# Nanobody substitutions at the surface of a Tsi6 domain-containing protein

The target is a Tsi6 domain-containing protein from Pseudomonas.

Target sequence: MSLLEPLDHALALVRERRQRLPGFAPYGQAEAELVYLRRAVQDPALDRTPLHQGSLGALAVKEFEETDPELARALKDAHWIAAQLARGVKVQWP

Starting nanobody, numbered sequentially along its chain: EVQLVESGGGLVQPGGSLRLSCAASGFTISDYFMSWVRQAPGKGLEWIGRILLAGYTYYNPSLKSLVTISRDNSKNTLYLQMNSLRAEDTATYYCARESYLPPDDAYWGQGTTVTVSS

The predicted pose of the binder on its target:
């Protein structure tokens, strides 16, 4: 599977939730970070400094784990993708 | 108490197929990254693949054509489908719950043994 599939899944969820509640700031924050991640997956030359400043994992745990578990799972997967990009674009072995 | 119990191993002929199961208890399987790993006799561990929380799968490139990982969240069970088996696929197969962030521990099952032999 490509690294884009988990990101596009999370984007679709965030965008759908944002349509229903457009003023809730954590949706906008998550969408902006996911858009950046999607670009970073596709463009090796993109500045990757923002990967080290990302908050998707924290949003998943603090905002969504109890209220929107589906979104929380998707944001945790996206956070995992960000971690792979920060170390190089390869599946991490234990 | 977290437990992982693999089953479905046994003797299979070359070219055959086998589905392994990993029954999980003490946690919800879709809340964790889950993986399959194998160990052939006298060899080190070989990572097979990983399933993410939303169900996306990633595989060891050398095994990708052989295996499919899936799960059934209603049964809290992880599966490994193996096709076109060869003698070198003889191994003990383990499922694992991966740690998300340290200090989380990884949990392993006891394994199920697959023997591919004429």
């Amino acid at each position: 599977m490509s690294l884009l599939e988990p990101l596009d899944h999370a984007l679709a969820l965030v965008r759908e939730r944002r349509q229903r509640l457009p003023g809730f700031a954590p949706y906008g924050q998550a969408e902006a970070e996911l858009v950046y991640l999607r670009r970073a997956v596709q463009d090796p030359a993109l500045d990757r400094t923002p990967l080290h400043q990302g908050s998707l994992g924290a949003l998943a745990v603090k905002e969504f784990e109890e209220t929107d578990p589906e979104l929380a799972r998707a944001l945790k997967d996206a956070h995992w993708i960000a971690a792979q990009l920060a170390r190089g674009v390869k599946v991490q072995w234990p | 108490e977290v437990q992982l119990v693999e089953s479905g191993g046994g003797l299979v002929q070359p070219g055959g197929s086998l589905r392994l199961s990993c029954a999980a208890s003490g946690f919800t399987i879709s809340d964790y990254f889950m993986s399959w790993v194998r160990q052939a006799p006298g060899k080190g561990l070989e990572w097979i693949g990983r399933i993410l929380l939303a169900g996306y799968t990633y595989y060891n490139p050398s095994l990708k054509s052989l295996v499919t990982i899936s799960r059934d969240n209603s049964k809290n069970t992880l599966y490994l489908q193996m096709n076109s088996l060869r003698a070198e696929d003889t191994a003990t197969y383990y499922c694992a719950r991966e740690s998300y962030l340290p200090p989380d521990d990884a949990y392993w099952g006891q394994g199920t043994t697959v023997t591919v032999s004429s």

All structures here are computed, and the effects on binding are predicted from them rather than measured.

## CDR1 and CDR2

What happens when the nanobody takes D31→S in CDR1 along with L52→F, L53→S and Y56→F in CDR2?

Predicted affinity falls. Position 31 loses its salt bridge to the target's R73, and the small S53 no longer reaches the target's K76, though its backbone still hydrogen-bonds to D77. Both new phenylalanines keep their predecessors' partners. The lost charge pair and packing may matter, but no single substitution can be blamed.

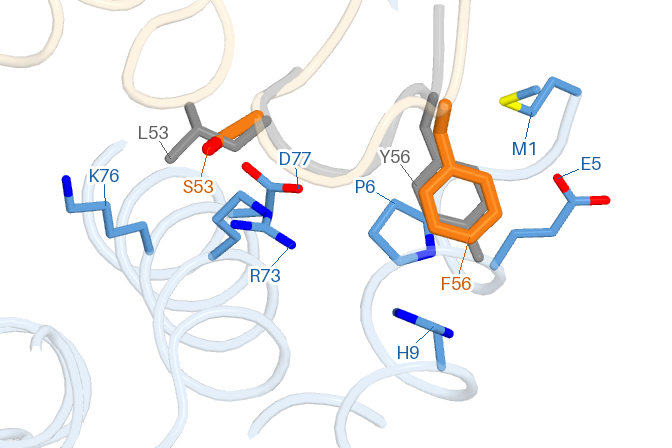
Y56→F and L53→S near target M1, E5, P6, H9, R73, K76 and D77, with old side chains gray, new ones orange and target residues blue. Throughout, dashed lines are the polar contacts of just the one model drawn; the text counts only contacts that most of the models share.

How does a CDR2 mutant with L52→W, A54→K, Y56→R and T57→S compare with the start?

It ranks far worse, and no reliable bound position emerges. In the starting design, L52 rests against the target's D77 and W80, and Y56 covers its M1, E5, P6 and H9. Extra bulk and positive charge may disrupt this fit, but the new contacts are unknown.

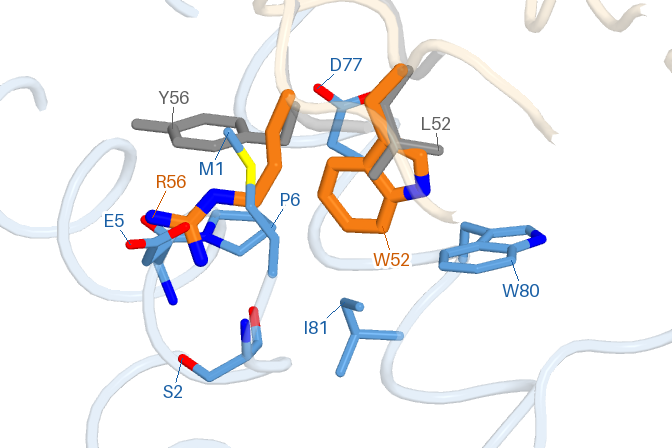
L52→W and Y56→R, laid onto the earlier design's pose, with target M1, S2, E5, P6, D77, W80 and I81.

What does adding a hydroxyl to CDR1 with F33→Y do?

The mutant is predicted to bind worse. Y33 still lies against the target's W80 and adds hydrogen bonds to its D77 and the backbone of its K76. These contacts do not explain the decline, though removing water from a hydroxyl can cost more than new hydrogen bonds repay.

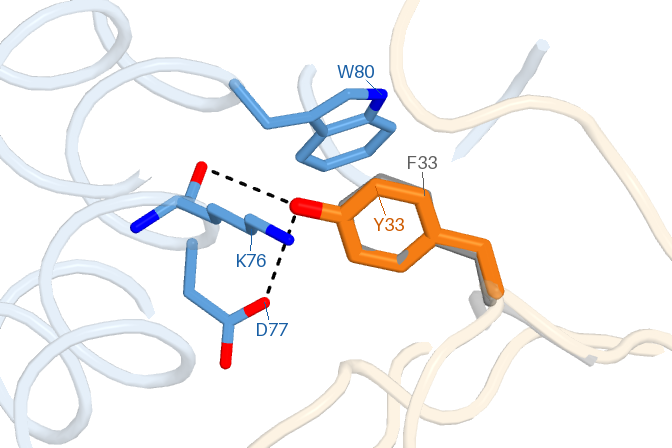
F33→Y beside target K76, D77 and W80.

## The aromatic residues across the loops

What does removing a hydroxyl from CDR3 with Y100→F do?

Predicted affinity rises, and this mutant becomes the running best. The tyrosine touches the target's K76 and H79, while phenylalanine also reaches its G57 and V61. A wholly nonpolar ring probably settles more easily against this helical patch.

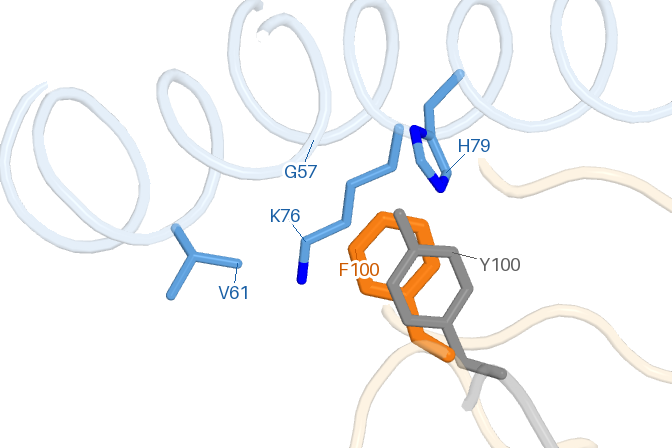
Y100→F among target G57, V61, K76 and H79.

With F100 in place, how do F33→I, Y56→F, Y58→F and L101→W fare across the three CDRs?

They come out ahead in the prediction, and all four are carried forward. Where L101 only grazes the target's V61 and H79, W101 lies against both and against G57. I33 keeps contact with the target's W80 but not D77, and F56 retains the tyrosine's partners.

F58 gives up a hydrogen bond to the target's S2 backbone and contact with its W80 and V91, and now covers its M1, S2, L3 and P6. Better nonpolar packing is a plausible reason for the gain, but the credit belongs to the group.

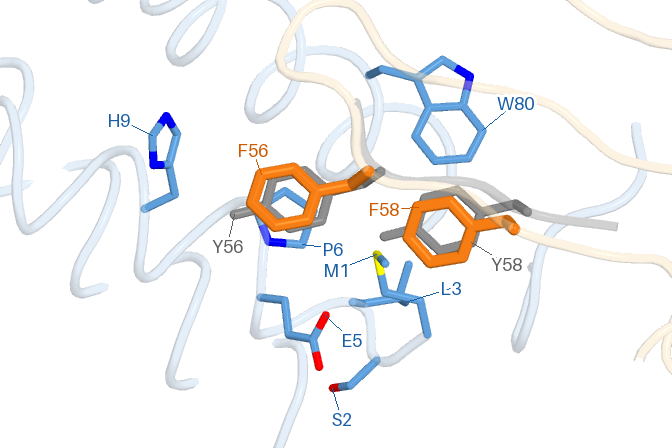
Y58→F and Y56→F with target M1, S2, L3, E5, P6, H9 and W80.

## CDR2 and the target's N-terminal patch

Where do L52→K, L53→N, F56→N and F58→S, all in CDR2, leave the design?

Predicted binding is far weaker, and the mutant cannot be placed on the target with confidence. In the running best, these hydrophobic side chains cover the target's N-terminal residues and its helix from R73 to W80. Polar or charged replacements presumably remove much of that packing.

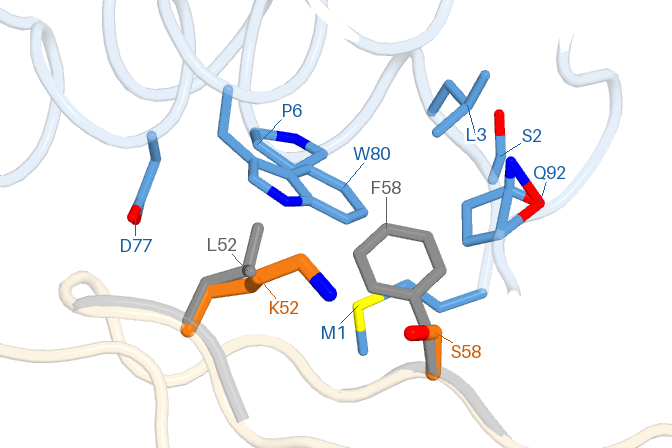
L52→K and F58→S, laid onto the earlier design's pose, with target M1, S2, L3, P6, D77, W80 and Q92.

Does moving a side-chain branch with L53→I make a difference?

The mutant ranks about the same, so the running best keeps L53. Isoleucine likewise rests on the target's R73 and K76 and preserves the backbone hydrogen bond to its D77, while some contacts shift elsewhere. Either isomer seems to suit the hydrocarbon stems of arginine and lysine.

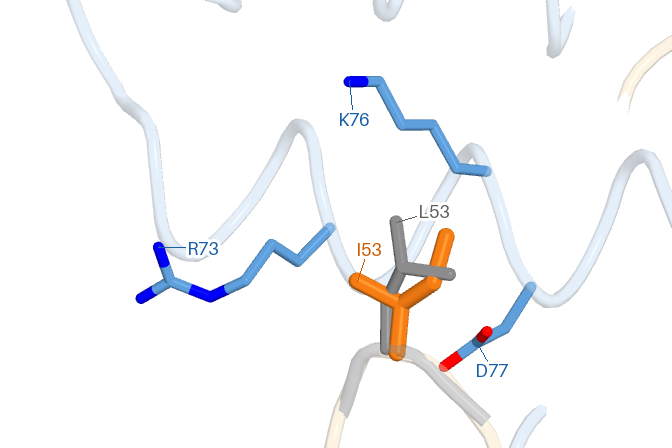
L53→I beside target R73, K76 and D77.

What follows from combining L53→A with F56→Y, F58→Y and F100→Y?

Predicted affinity falls sharply. A53 loses the target's K76, while Y56 keeps the same partners. Y58 regains the hydrogen bond to the target's S2 backbone and trades its P6 for P94. In CDR3, F100 lies against target H79, W80 and A83 in the running best's model, whereas Y100 meets only K76. That fits the earlier preference for phenylalanine at 100, although the other substitutions may contribute.

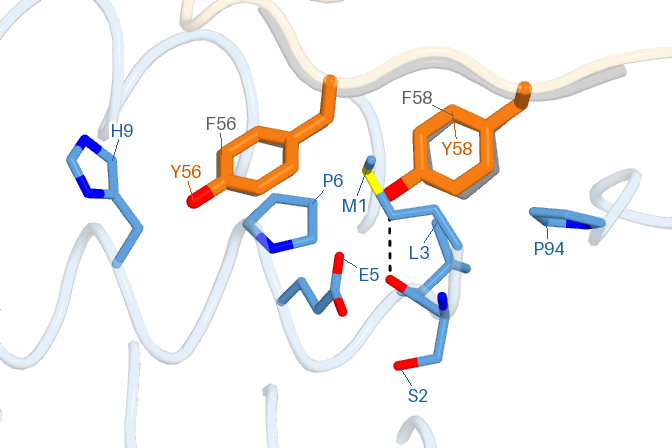
F58→Y and F56→Y with target M1, S2, L3, E5, P6, H9 and P94.

How does CDR2 respond to R50→L, F56→L, T57→Y and F58→M?

This mutant comes out behind in the prediction. L50 keeps the target's W80 but loses its W93 and the hydrogen bond to its Q92 backbone. L56 no longer reaches target M1, M58 loses target S2 and P6, and Y57 only brushes M1, as threonine does. Hydrophobicity alone may be insufficient here, since the rings cover more of the patch.

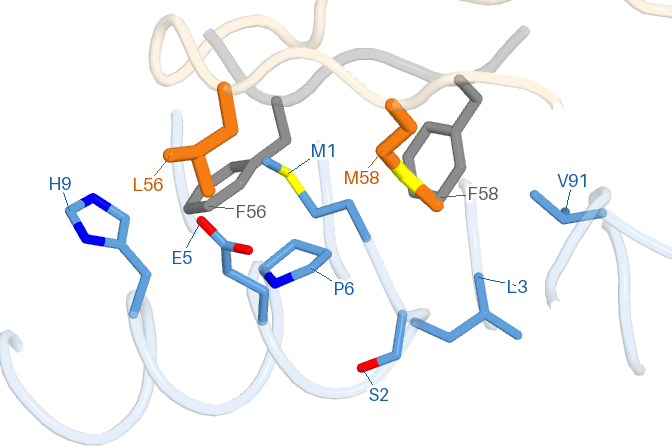
F58→M and F56→L with target M1, S2, L3, E5, P6, H9 and V91.

## The loops around the target's H79 and W80

What is the effect of S30→T, L52→H, F56→R and W101→Y, spread over all three CDRs?

The design ranks far worse, with no dependable model of the complex. S30 has little contact to lose, but L52 sits among target P6, D77 and W80, F56 covers the N-terminal patch, and W101 meets target G57, V61 and H79. Greater polarity at these packing positions may be responsible.

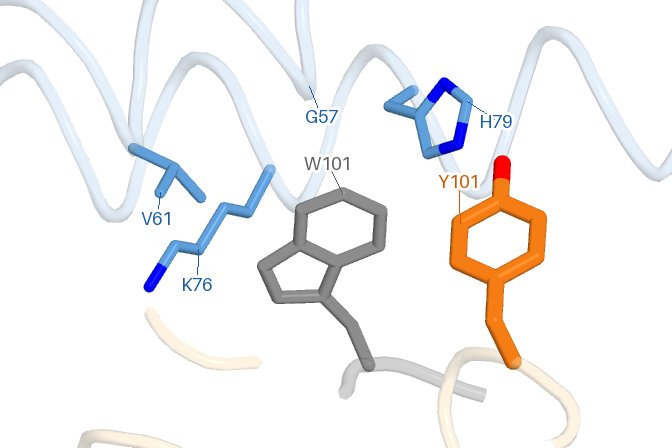
W101→Y, laid onto the earlier design's pose, with target G57, V61, K76 and H79.

What if L52→R in CDR2 is the only substitution?

The mutant is predicted to bind far worse, and its placement is uncertain. Arginine might seem a natural partner for the target's D77, but leucine also touches the target's nonpolar P6 and W80. A long, charged side chain probably fits that space poorly.

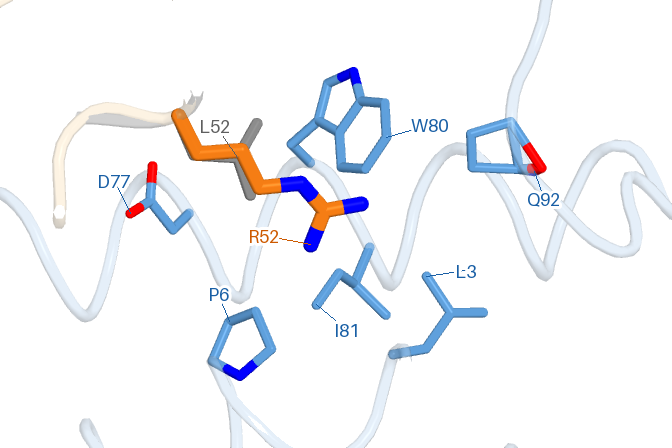
L52→R, laid onto the earlier design's pose, with target L3, P6, D77, W80, I81 and Q92.

How do R50→Q, F56→P and F58→Y in CDR2 perform together with F100→Y in CDR3?

They come out far behind in the prediction, without a trustworthy bound arrangement. Glutamine may not match R50's reach to the target's W80, Q92 and W93. Proline removes an aromatic ring and constrains the backbone, and Y100 reverses an earlier gain. Their separate effects cannot be resolved.

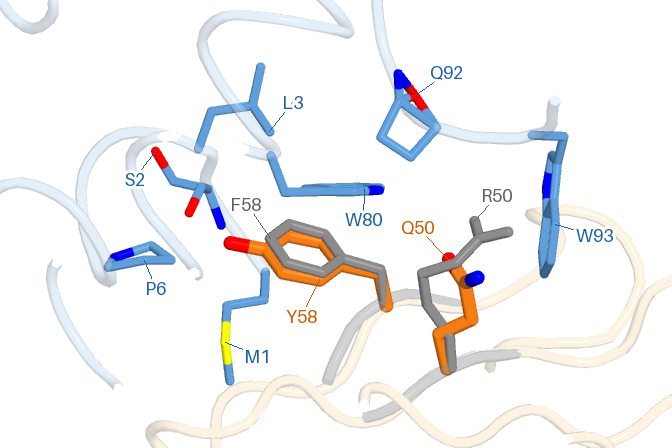
F58→Y and R50→Q, laid onto the earlier design's pose, with target M1, S2, L3, P6, W80, Q92 and W93.

## Individual side chains in CDR3 and CDR2

What does a negative charge in CDR3, from S99→D, do to the design?

Predicted binding is stronger, and D99 joins the running best. Neither serine nor aspartate makes a lasting contact with the target. Elsewhere, the target's V61 passes from the nanobody's W101 to its F100, and R50 loses the target's W93. The contacts do not explain the gain, which might reflect loop shape or longer-range electrostatics.

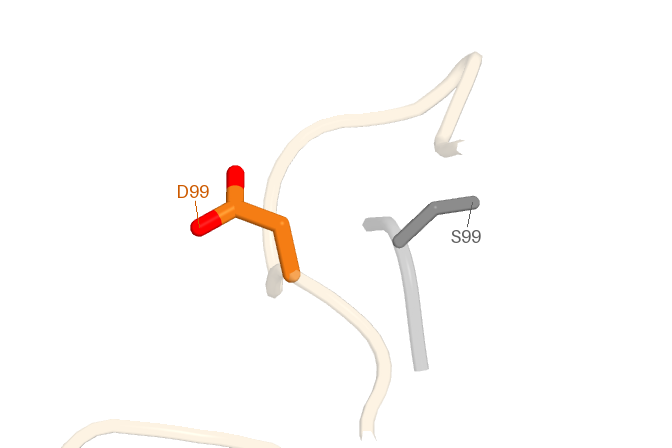
S99→D, with no target residue close enough to be drawn.

How does L52→F in CDR2 fare on its own?

Predicted affinity falls steeply. Phenylalanine keeps the target's D77 and W80 but exchanges its P6 for I81, and the nanobody's F100 loses target V61. Since both side chains are nonpolar, size and shape appear to matter at 52 as well as charge.

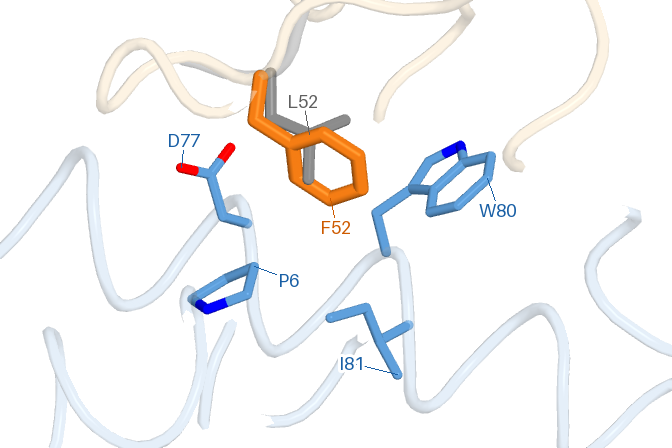
L52→F among target P6, D77, W80 and I81.

What comes of W101→G in CDR3?

The mutant ranks far worse. Tryptophan covers the target's G57, A58 and H79 in the running best, whereas glycine makes no stable contact, and neighboring F100 loses target V61. The indole's broad surface probably anchors the loop, which glycine may also make more flexible.

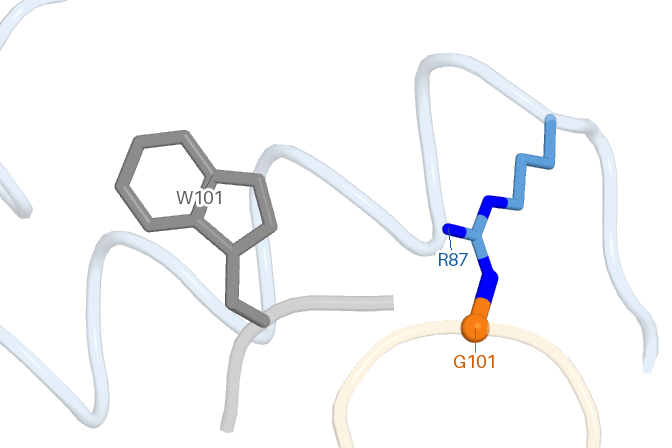
W101→G, with the old binder laid onto the new pose and target R87 drawn.

What happens when R50→M puts a neutral chain at the start of CDR2?

Predicted binding is much weaker. Methionine keeps the target's W80 and touches its W93 instead of P94, while the nanobody's D31 gains a salt bridge to target R73. These changes do not account for so large a drop. Arginine may offer a cation–π attraction to W80, which methionine, leucine and glutamine all lack.

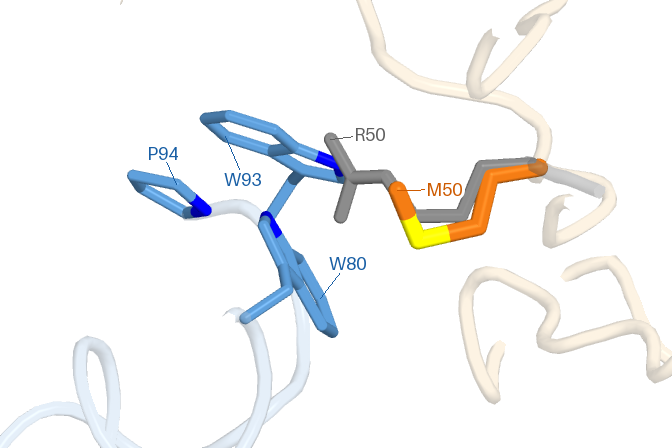
R50→M beside target W80, W93 and P94.

## The whole interface

The best design overall carries F33→I, Y56→F, Y58→F, S99→D, Y100→F and L101→W. It ranks far better than the start, and its interface is predicted with confidence.

Final sequence: EVQLVESGGGLVQPGGSLRLSCAASGFTISDYIMSWVRQAPGKGLEWIGRILLAGFTFYNPSLKSLVTISRDNSKNTLYLQMNSLRAEDTATYYCAREDFWPPDDAYWGQGTTVTVSS

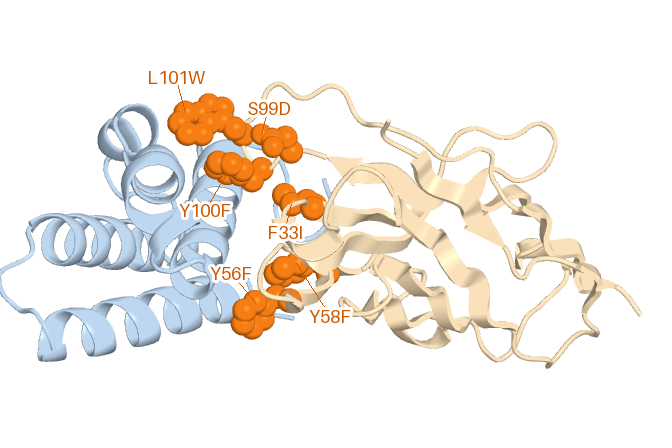
The final complex, with the target pale blue, the nanobody pale orange and side chains that differ from the start as orange spheres.

The predictions favor a closely fitted, largely nonpolar surface around the target's W80, supplied by the nanobody's I33 and L52, with R50 alongside. At 53, leucine or isoleucine suits the target's R73 and K76, while the backbone at 53 and 54 hydrogen-bonds to its D77. F56 and F58 cover the target's N-terminal patch, though their advantage, like that of I33, appears only within a group.

In CDR3, the predictions favor F100 and W101 against the target's G57 and H79 and their neighbors, with aspartate at 99 helping without direct contact. They disfavor bulkier or charged residues at 52, replacing R50 with a neutral residue, adding a ring hydroxyl at 33 or 100, and removing the side chain at 101.